# An antibody Fv against a VapC family toxin

The starting design is an antibody Fv that sits across two loops of a bacterial VapC toxin, from a type II toxin-antitoxin system, and reaches the helices and strands beside them. All structures and binding outcomes here, however believable, are computed rather than measured.

Target sequence: MILTPDASVLLKWILPGDDEQDTDAALALRDEAVAGILDLVVPQLWIYEVGNTLARRFPDDAEALLASLADFGLAEARLDSNWRRRAVSLSVTYEVAFYDAAYHAVALGLGGVFVTADERYVRRASRAGSISSLRLWRTR

Starting design: VH: QVQLVQSGAEVKKPGASVKVSCKAFGYTFTSYYIHWVRQAPGQGLEWVGWIYIKKGNTRYAQKFQGRVTMTRDTSISTAYMELSRLRSDDTAVYYCARSPPGMARRYLDYWGQGTMVTVSS VL: DIQMTQSPSSVSASVGDRVTIACQASQSVFNVLNWYQQRPGKAPQLLIYKTSSLQSGVPSRFSGSGSGTDFTLTINSLQPEDFATYYCQQSMFNTATFGGGTKLEIK

Here is the predicted structure of the unmutated complex.
């Protein structure tokens, strides 16, 4: 099964969580990927989004934290014309941020599932399919 | 210093089984995958499968499904590959190789010396 | 299983030449493509992982590029020790499939 976790999920692998259920779900997803049960694929822009968040929120530790995420070895999808069309369509149709739609577009193109802790995005764009909240992913 | 040391050469008859061992040194054995890759004389590399040492779960190439079993003994840092119902086209050098955990990190950074398995009637 | 096709199957070249070796996957393997060198009678050695990252100790004359289904290994200014067989390998989808190999021979 292919999953596309976004920055909200990836950051829970390396940062203290404010929600134990979401943190537990994110860590379980990581462990299944490490064990070869899941395939994780992200858009290559993931590192810019995560890097921006870390630099703003944890400036003294950002380089070390970003390096630790890079060491997980995430597979990166090529951002071609098909992805661009899907990402723009999602962002415009559902009125969601383009950076979030970028991940969803990867999952749609691969027949996978976009996994996010952003419940607002899920509520807005669930009808597009290929999406699950992080909280509900484990119950499947 | 990372090292993988394999068992010695084997000569088998068709229909038999062979079990090759791979002993690991110089790293935390349970944190890595062990892959098995074979090479028939004069031919290219062919992936047989992997075992994730920590959990013991496996993945095999479709060609070998039902004939290969990969196991490990963590107390002696040793991985095993057993191939059954041998036939002459199983004659090859069998390598073990390790890879780090992670999806995009299953590259084979250290290799054993290889074990020649000859199947002849 | 994912099929990996290498071309050419062999190439003759001289010391100092530039050589390129192509690898094509039957479906996208994203950036998860690795390269190995094998000298006669030896185990393979990792050269490049994740398309373009050089393994420790590998000379900078080796480089990799590509994405999706099409990948290239380039060796700039060949040295005598570079005459070997080269293999690509995808490591996506919890599998590891090799290309058929490219034998690089001295002209």

Residues are numbered sequentially along each chain, not by an antibody scheme. CDR-H1 and CDR-H2 surround target V34, A35 and G36, where a helix runs into a loop. CDR-H3 lies along a second helix end, from target D71 to L74. CDR-L1 follows that stretch onward through target A75 to A77, while CDR-L3 meets target G36 and D39. Most of the hydrogen bonds go to the target's backbone.

Each mutant is compared with the reference, meaning the best design so far.

## CDR-H3 near target L40

Heavy-chain M103->W ranks worse than the starting design. The methionine rests against target L40, whereas the tryptophan mutant cannot be placed on the target with confidence. A flexible side chain can adapt to a hydrophobic recess, and a rigid indole is probably too bulky for this one.

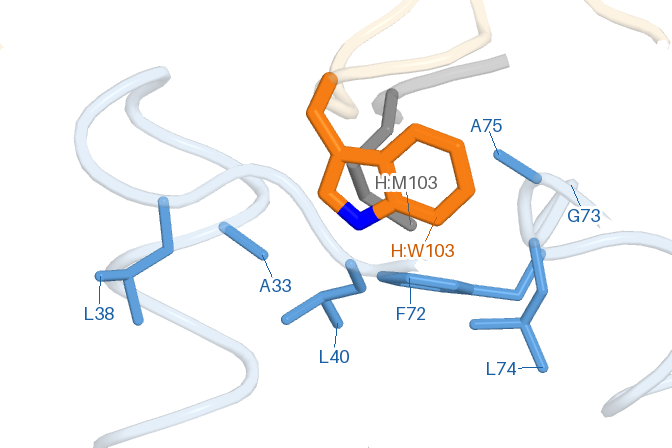
Heavy-chain M103->W, with the old side chain in gray, the new one in orange and target residues, including L40, F72 and L74, in blue. Only one of the repeated predictions is pictured each time, with dashes for its possible hydrogen bonds; some don't hold up in repeat predictions, and the text doesn't count them.

## CDR-L1 and the backbone of target E76

Light-chain N31->V ranks far worse. In the reference, the asparagine hydrogen-bonds to the backbone of target E76. Valine has no polar group to do this, and its branched shape may also crowd the loop, although the mutant gives no reliable model in which to check.

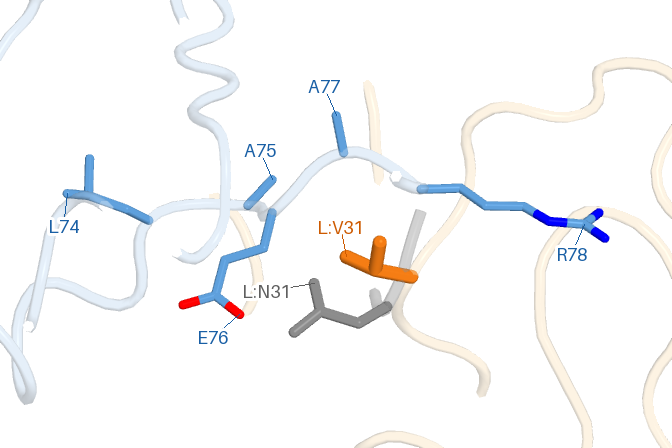
Light-chain N31->V beside target residues L74 to R78.

A lysine at the same position, light-chain N31->K, also ranks far worse, and its placement is again uncertain. Lysine can donate hydrogen bonds, but it is long, flexible and charged. Together, the two mutants suggest that the backbone of target E76 favors a short polar partner, and the asparagine stays.

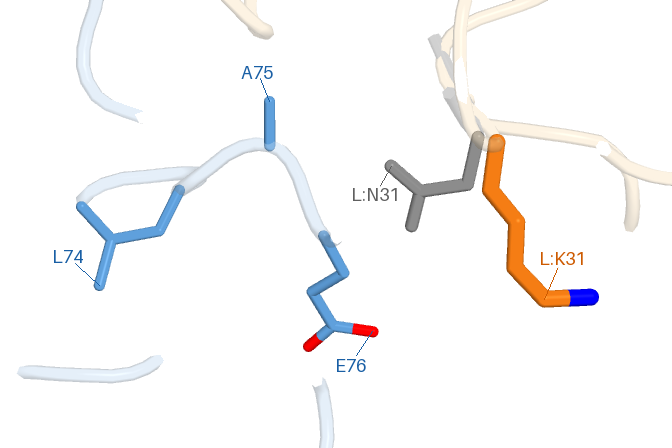
Light-chain N31->K, laid onto the reference pose, with target L74, A75 and E76.

## CDR-H3 at target F72

Heavy-chain G102->T ranks better and becomes the reference. The glycine only grazes target V34 and F72, while threonine settles against F72. Next door, heavy-chain M103 gains contact with target F72 and a backbone-to-backbone hydrogen bond to it.

In exchange, heavy-chain A104 loses its hydrogen bond and packing with target G73, and heavy-chain R105 loses its bond to the backbone of target D71. The benefit may therefore come from reseating the loop, helped by threonine's more restricted backbone, as well as from the added side chain.

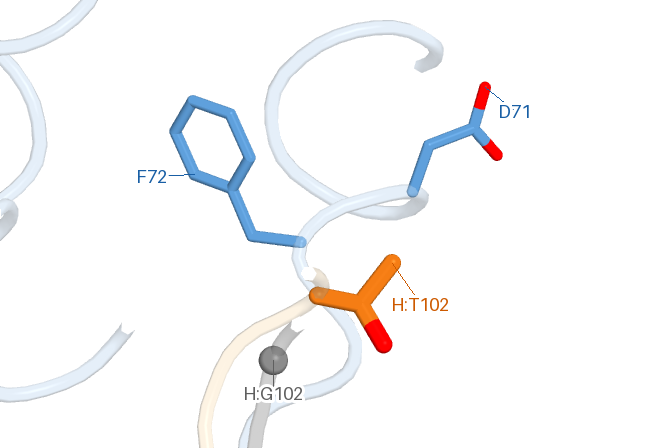
Heavy-chain G102->T next to target D71 and F72.

## Around target V34 to D39

With heavy-chain N57->T, the design ranks far worse. This CDR-H2 asparagine hydrogen-bonds to the backbone of target A35, and no trustworthy pose emerges for the mutant. Threonine is polar too, but it branches close to the backbone and has a shorter reach, so it may both miss the bond and disturb the loop.

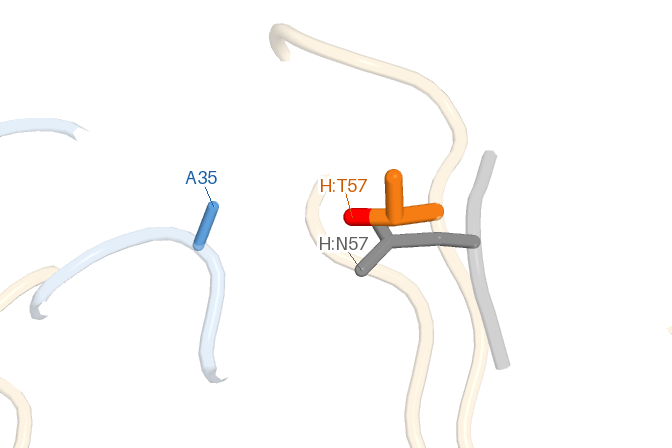
Heavy-chain N57->T beside target A35.

The double mutant heavy-chain Y33->F / light-chain N94->G ranks about level with the reference and is not carried forward. In CDR-H1, phenylalanine gives up the tyrosine's hydrogen bonds to the backbone of target V34 and G36, but its ring lies against V34 and A35. In CDR-L3, glycine loses the asparagine's bond and packing with target G36 and merely brushes target D39. Either these hydrogen bonds contribute little, or one mutation offsets the other.

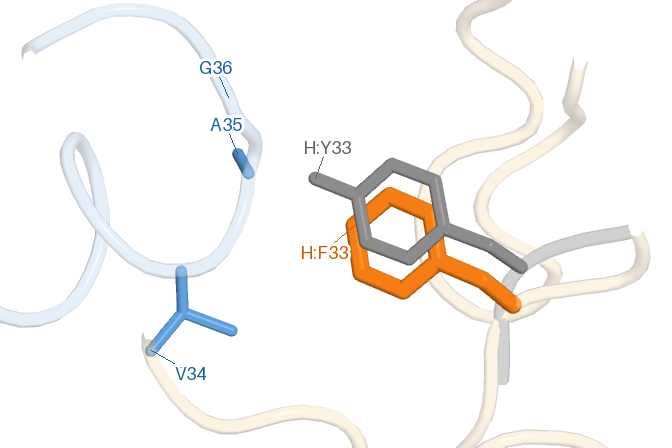
Heavy-chain Y33->F with target V34, A35 and G36.

Light-chain N94->H ranks worse. Histidine keeps the asparagine's contacts with target G36 and adds packing and hydrogen bonds at target L38 and D39. Elsewhere, however, heavy-chain M103 loses its backbone bond to target F72. The larger ring may shift the Fv at the expense of CDR-H3, which shows why richer local contacts must be weighed against the whole interface.

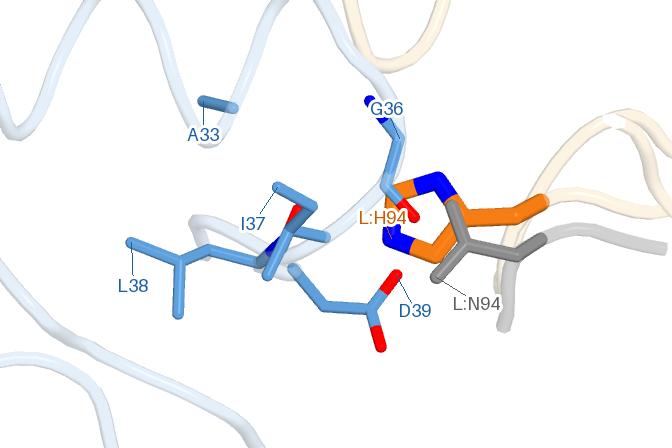
Light-chain N94->H among target G36, L38 and D39.

Adding a hydroxyl in CDR-L3, light-chain F93->Y, gives a mutant that ranks better and takes over as the reference. The position keeps its backbone hydrogen bond to target D39 but no longer leans on target I2, so the local contacts do not explain the gain. The effect may be indirect, since heavy-chain R106 now hydrogen-bonds to the backbone of target A33.

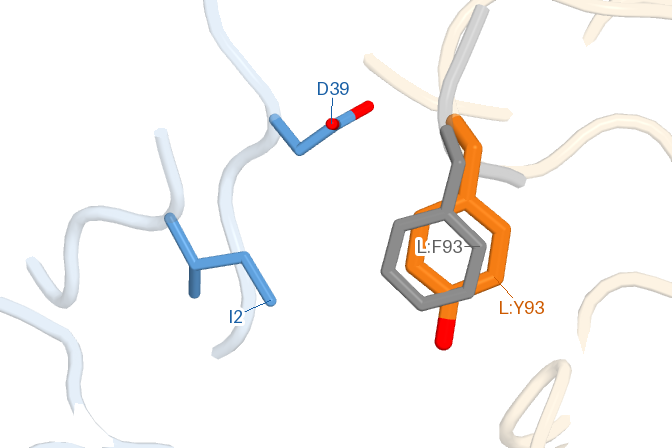
Light-chain F93->Y near target I2 and D39.

Heavy-chain Y33->N / N57->K ranks worse. The tyrosine's packing on target V34 is lost, as are the hydrogen bonds from these positions to the backbone of target V34, A35 and G36. The new asparagine scarcely reaches target V34, and the lysine only skims target A35 and I37. Heavy-chain W50 picks up contact with target A35, apparently too little to compensate. The cost cannot be assigned to either mutation alone.

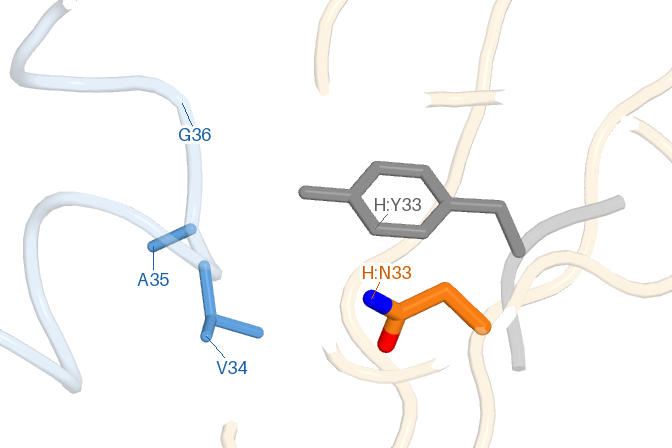
Heavy-chain Y33->N facing target V34, A35 and G36.

## CDR-L1 over target V41 and L110

Light-chain F30->R ranks far worse. The phenylalanine covers a largely nonpolar patch formed by target V41, A75, E76, A77 and L110, and the arginine mutant has no dependable pose. Although target E76 offers an opposite charge, the patch probably suits an aromatic ring much better than a charged group that must shed water to sit there.

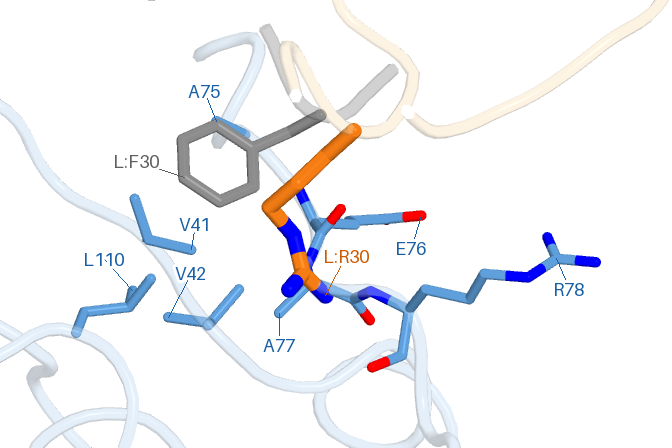
Light-chain F30->R, superimposed on the reference pose, with target residues including V41, E76, A77 and L110.

## CDR-H3 between target A33 and G73

The paired mutations heavy-chain M103->T / R105->N rank far better, and both enter the reference. Like the methionine, heavy-chain T103 touches target W13, A33, L40 and F72 and pairs with the backbone of F72. It lets go of target V34, but its hydroxyl adds a hydrogen bond to that same F72 backbone. Heavy-chain N105 keeps the arginine's contact with target G73 and forms a backbone-to-backbone bond there.

Heavy-chain T102 also gains contact with target G73, while light-chain Y93 loses its bond to target D39. Shorter side chains plausibly let CDR-H3 fit more closely along the target's main chain, though neither mutation is tested separately.

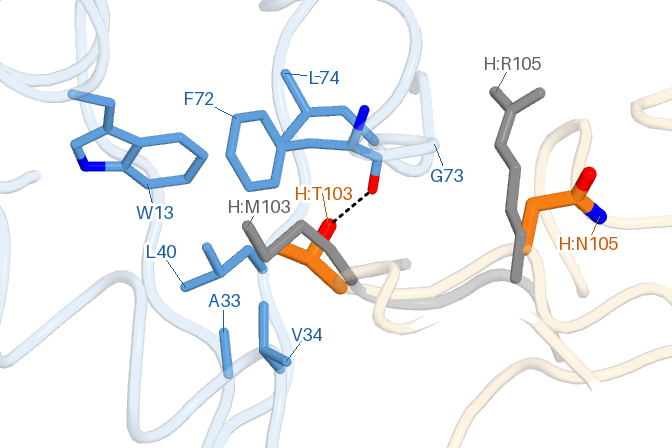
Heavy-chain M103->T / R105->N with target residues including W13, L40, F72 and G73.

Against this reference, heavy-chain T102->F ranks worse. Phenylalanine still meets target F72 but trades G73 for V34. Heavy-chain T103 loses its packing with target W13 and F72, and heavy-chain N105 loses its backbone bond to target G73, although light-chain Y93 regains its bond to target D39. With glycine and phenylalanine each ranking below threonine, this position seems to need enough side chain to reach the target without displacing its neighbors.

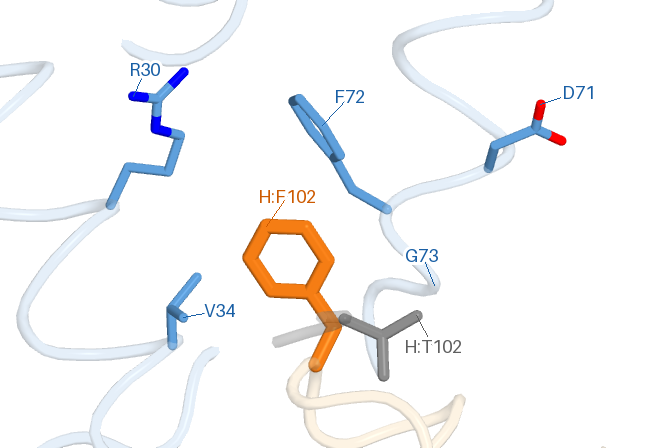
Heavy-chain T102->F near target V34, F72 and G73.

Heavy-chain N105->T / R106->Y ranks far worse. In the reference, these residues tie CDR-H3 to both segments of the site, the asparagine to target G73 and the arginine to target A33. The mutant's pose is too uncertain to read. Threonine may alter the loop's backbone, and tyrosine may be unable to replace the arginine's hydrogen bond, but their effects cannot be separated.

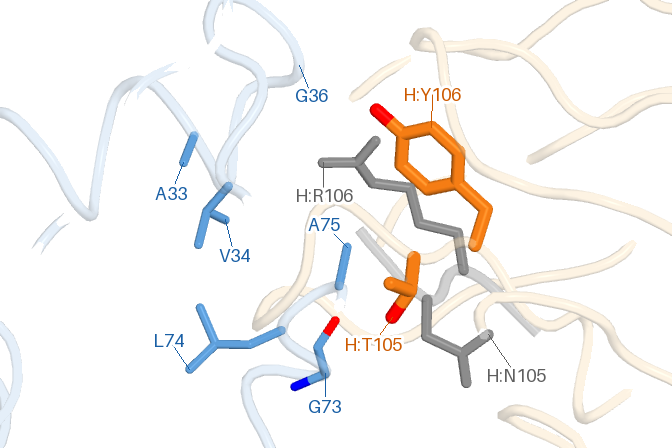
Heavy-chain N105->T / R106->Y, laid onto the reference pose, with target residues including A33, V34 and G73.

## CDR-H2 against target V34 and A35

The mutant heavy-chain Y52->R ranks far worse. Tyrosine lies against both target V34 and A35, whereas arginine retains only A35. Heavy-chain Y33 loses its hydrogen bond to target G36, heavy-chain W50 its packing there, and heavy-chain T103 its packing with target F72. A new bond from heavy-chain R106 to the backbone of target V34 does not make up the difference. The ring probably suits this small hydrophobic surface and helps hold the surrounding loops in position.

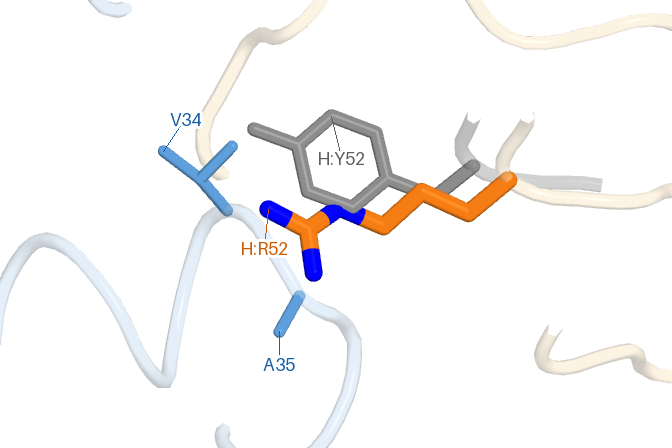
Heavy-chain Y52->R beside target V34 and A35.

## The interface as a whole

The best design carries heavy-chain G102->T / M103->T / R105->N and light-chain F93->Y. It ranks far better than the starting design, and its interface is predicted with confidence.

Final design: VH: QVQLVQSGAEVKKPGASVKVSCKAFGYTFTSYYIHWVRQAPGQGLEWVGWIYIKKGNTRYAQKFQGRVTMTRDTSISTAYMELSRLRSDDTAVYYCARSPPTTANRYLDYWGQGTMVTVSS VL: DIQMTQSPSSVSASVGDRVTIACQASQSVFNVLNWYQQRPGKAPQLLIYKTSSLQSGVPSRFSGSGSGTDFTLTINSLQPEDFATYYCQQSMYNTATFGGGTKLEIK

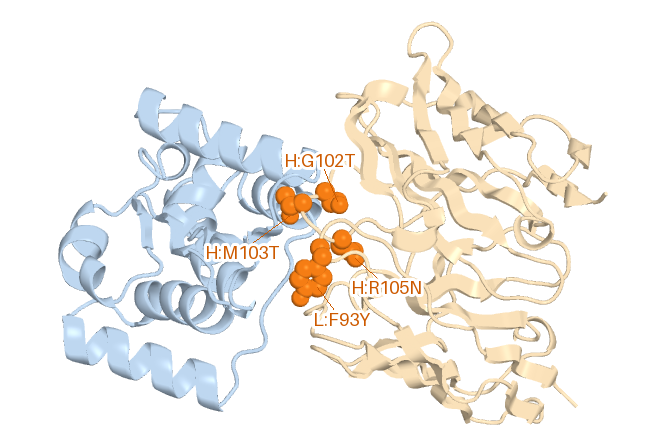
The whole final complex, with the target in pale blue, the binder in pale orange and the side chains that differ from the start as orange spheres.

The predictions favor a binder that follows the target's exposed backbone closely and covers the nonpolar patches beside it. In CDR-H3, that means compact residues along target F72 and G73: threonine at heavy-chain 102 and 103 and asparagine at 105, with heavy-chain R106 reaching to target A33. They also favor asparagine at light-chain 31 and heavy-chain 57, facing the backbone of target E76 and A35 respectively.

Aromatic rings are preferred at light-chain 30, over target V41 and L110, and at heavy-chain 52, against target V34 and A35. Tyrosine is favored over phenylalanine at light-chain 93. A ring also appears useful at heavy-chain 33, though that evidence comes only from double mutants.

For predicted binding, the changes to avoid are bulky aromatics at heavy-chain 102 or 103, histidine at light-chain 94, and threonine with tyrosine at heavy-chain 105 and 106. The same holds for arginine in place of the rings at light-chain 30 and heavy-chain 52, and for β-branched or long charged replacements of light-chain N31 and heavy-chain N57.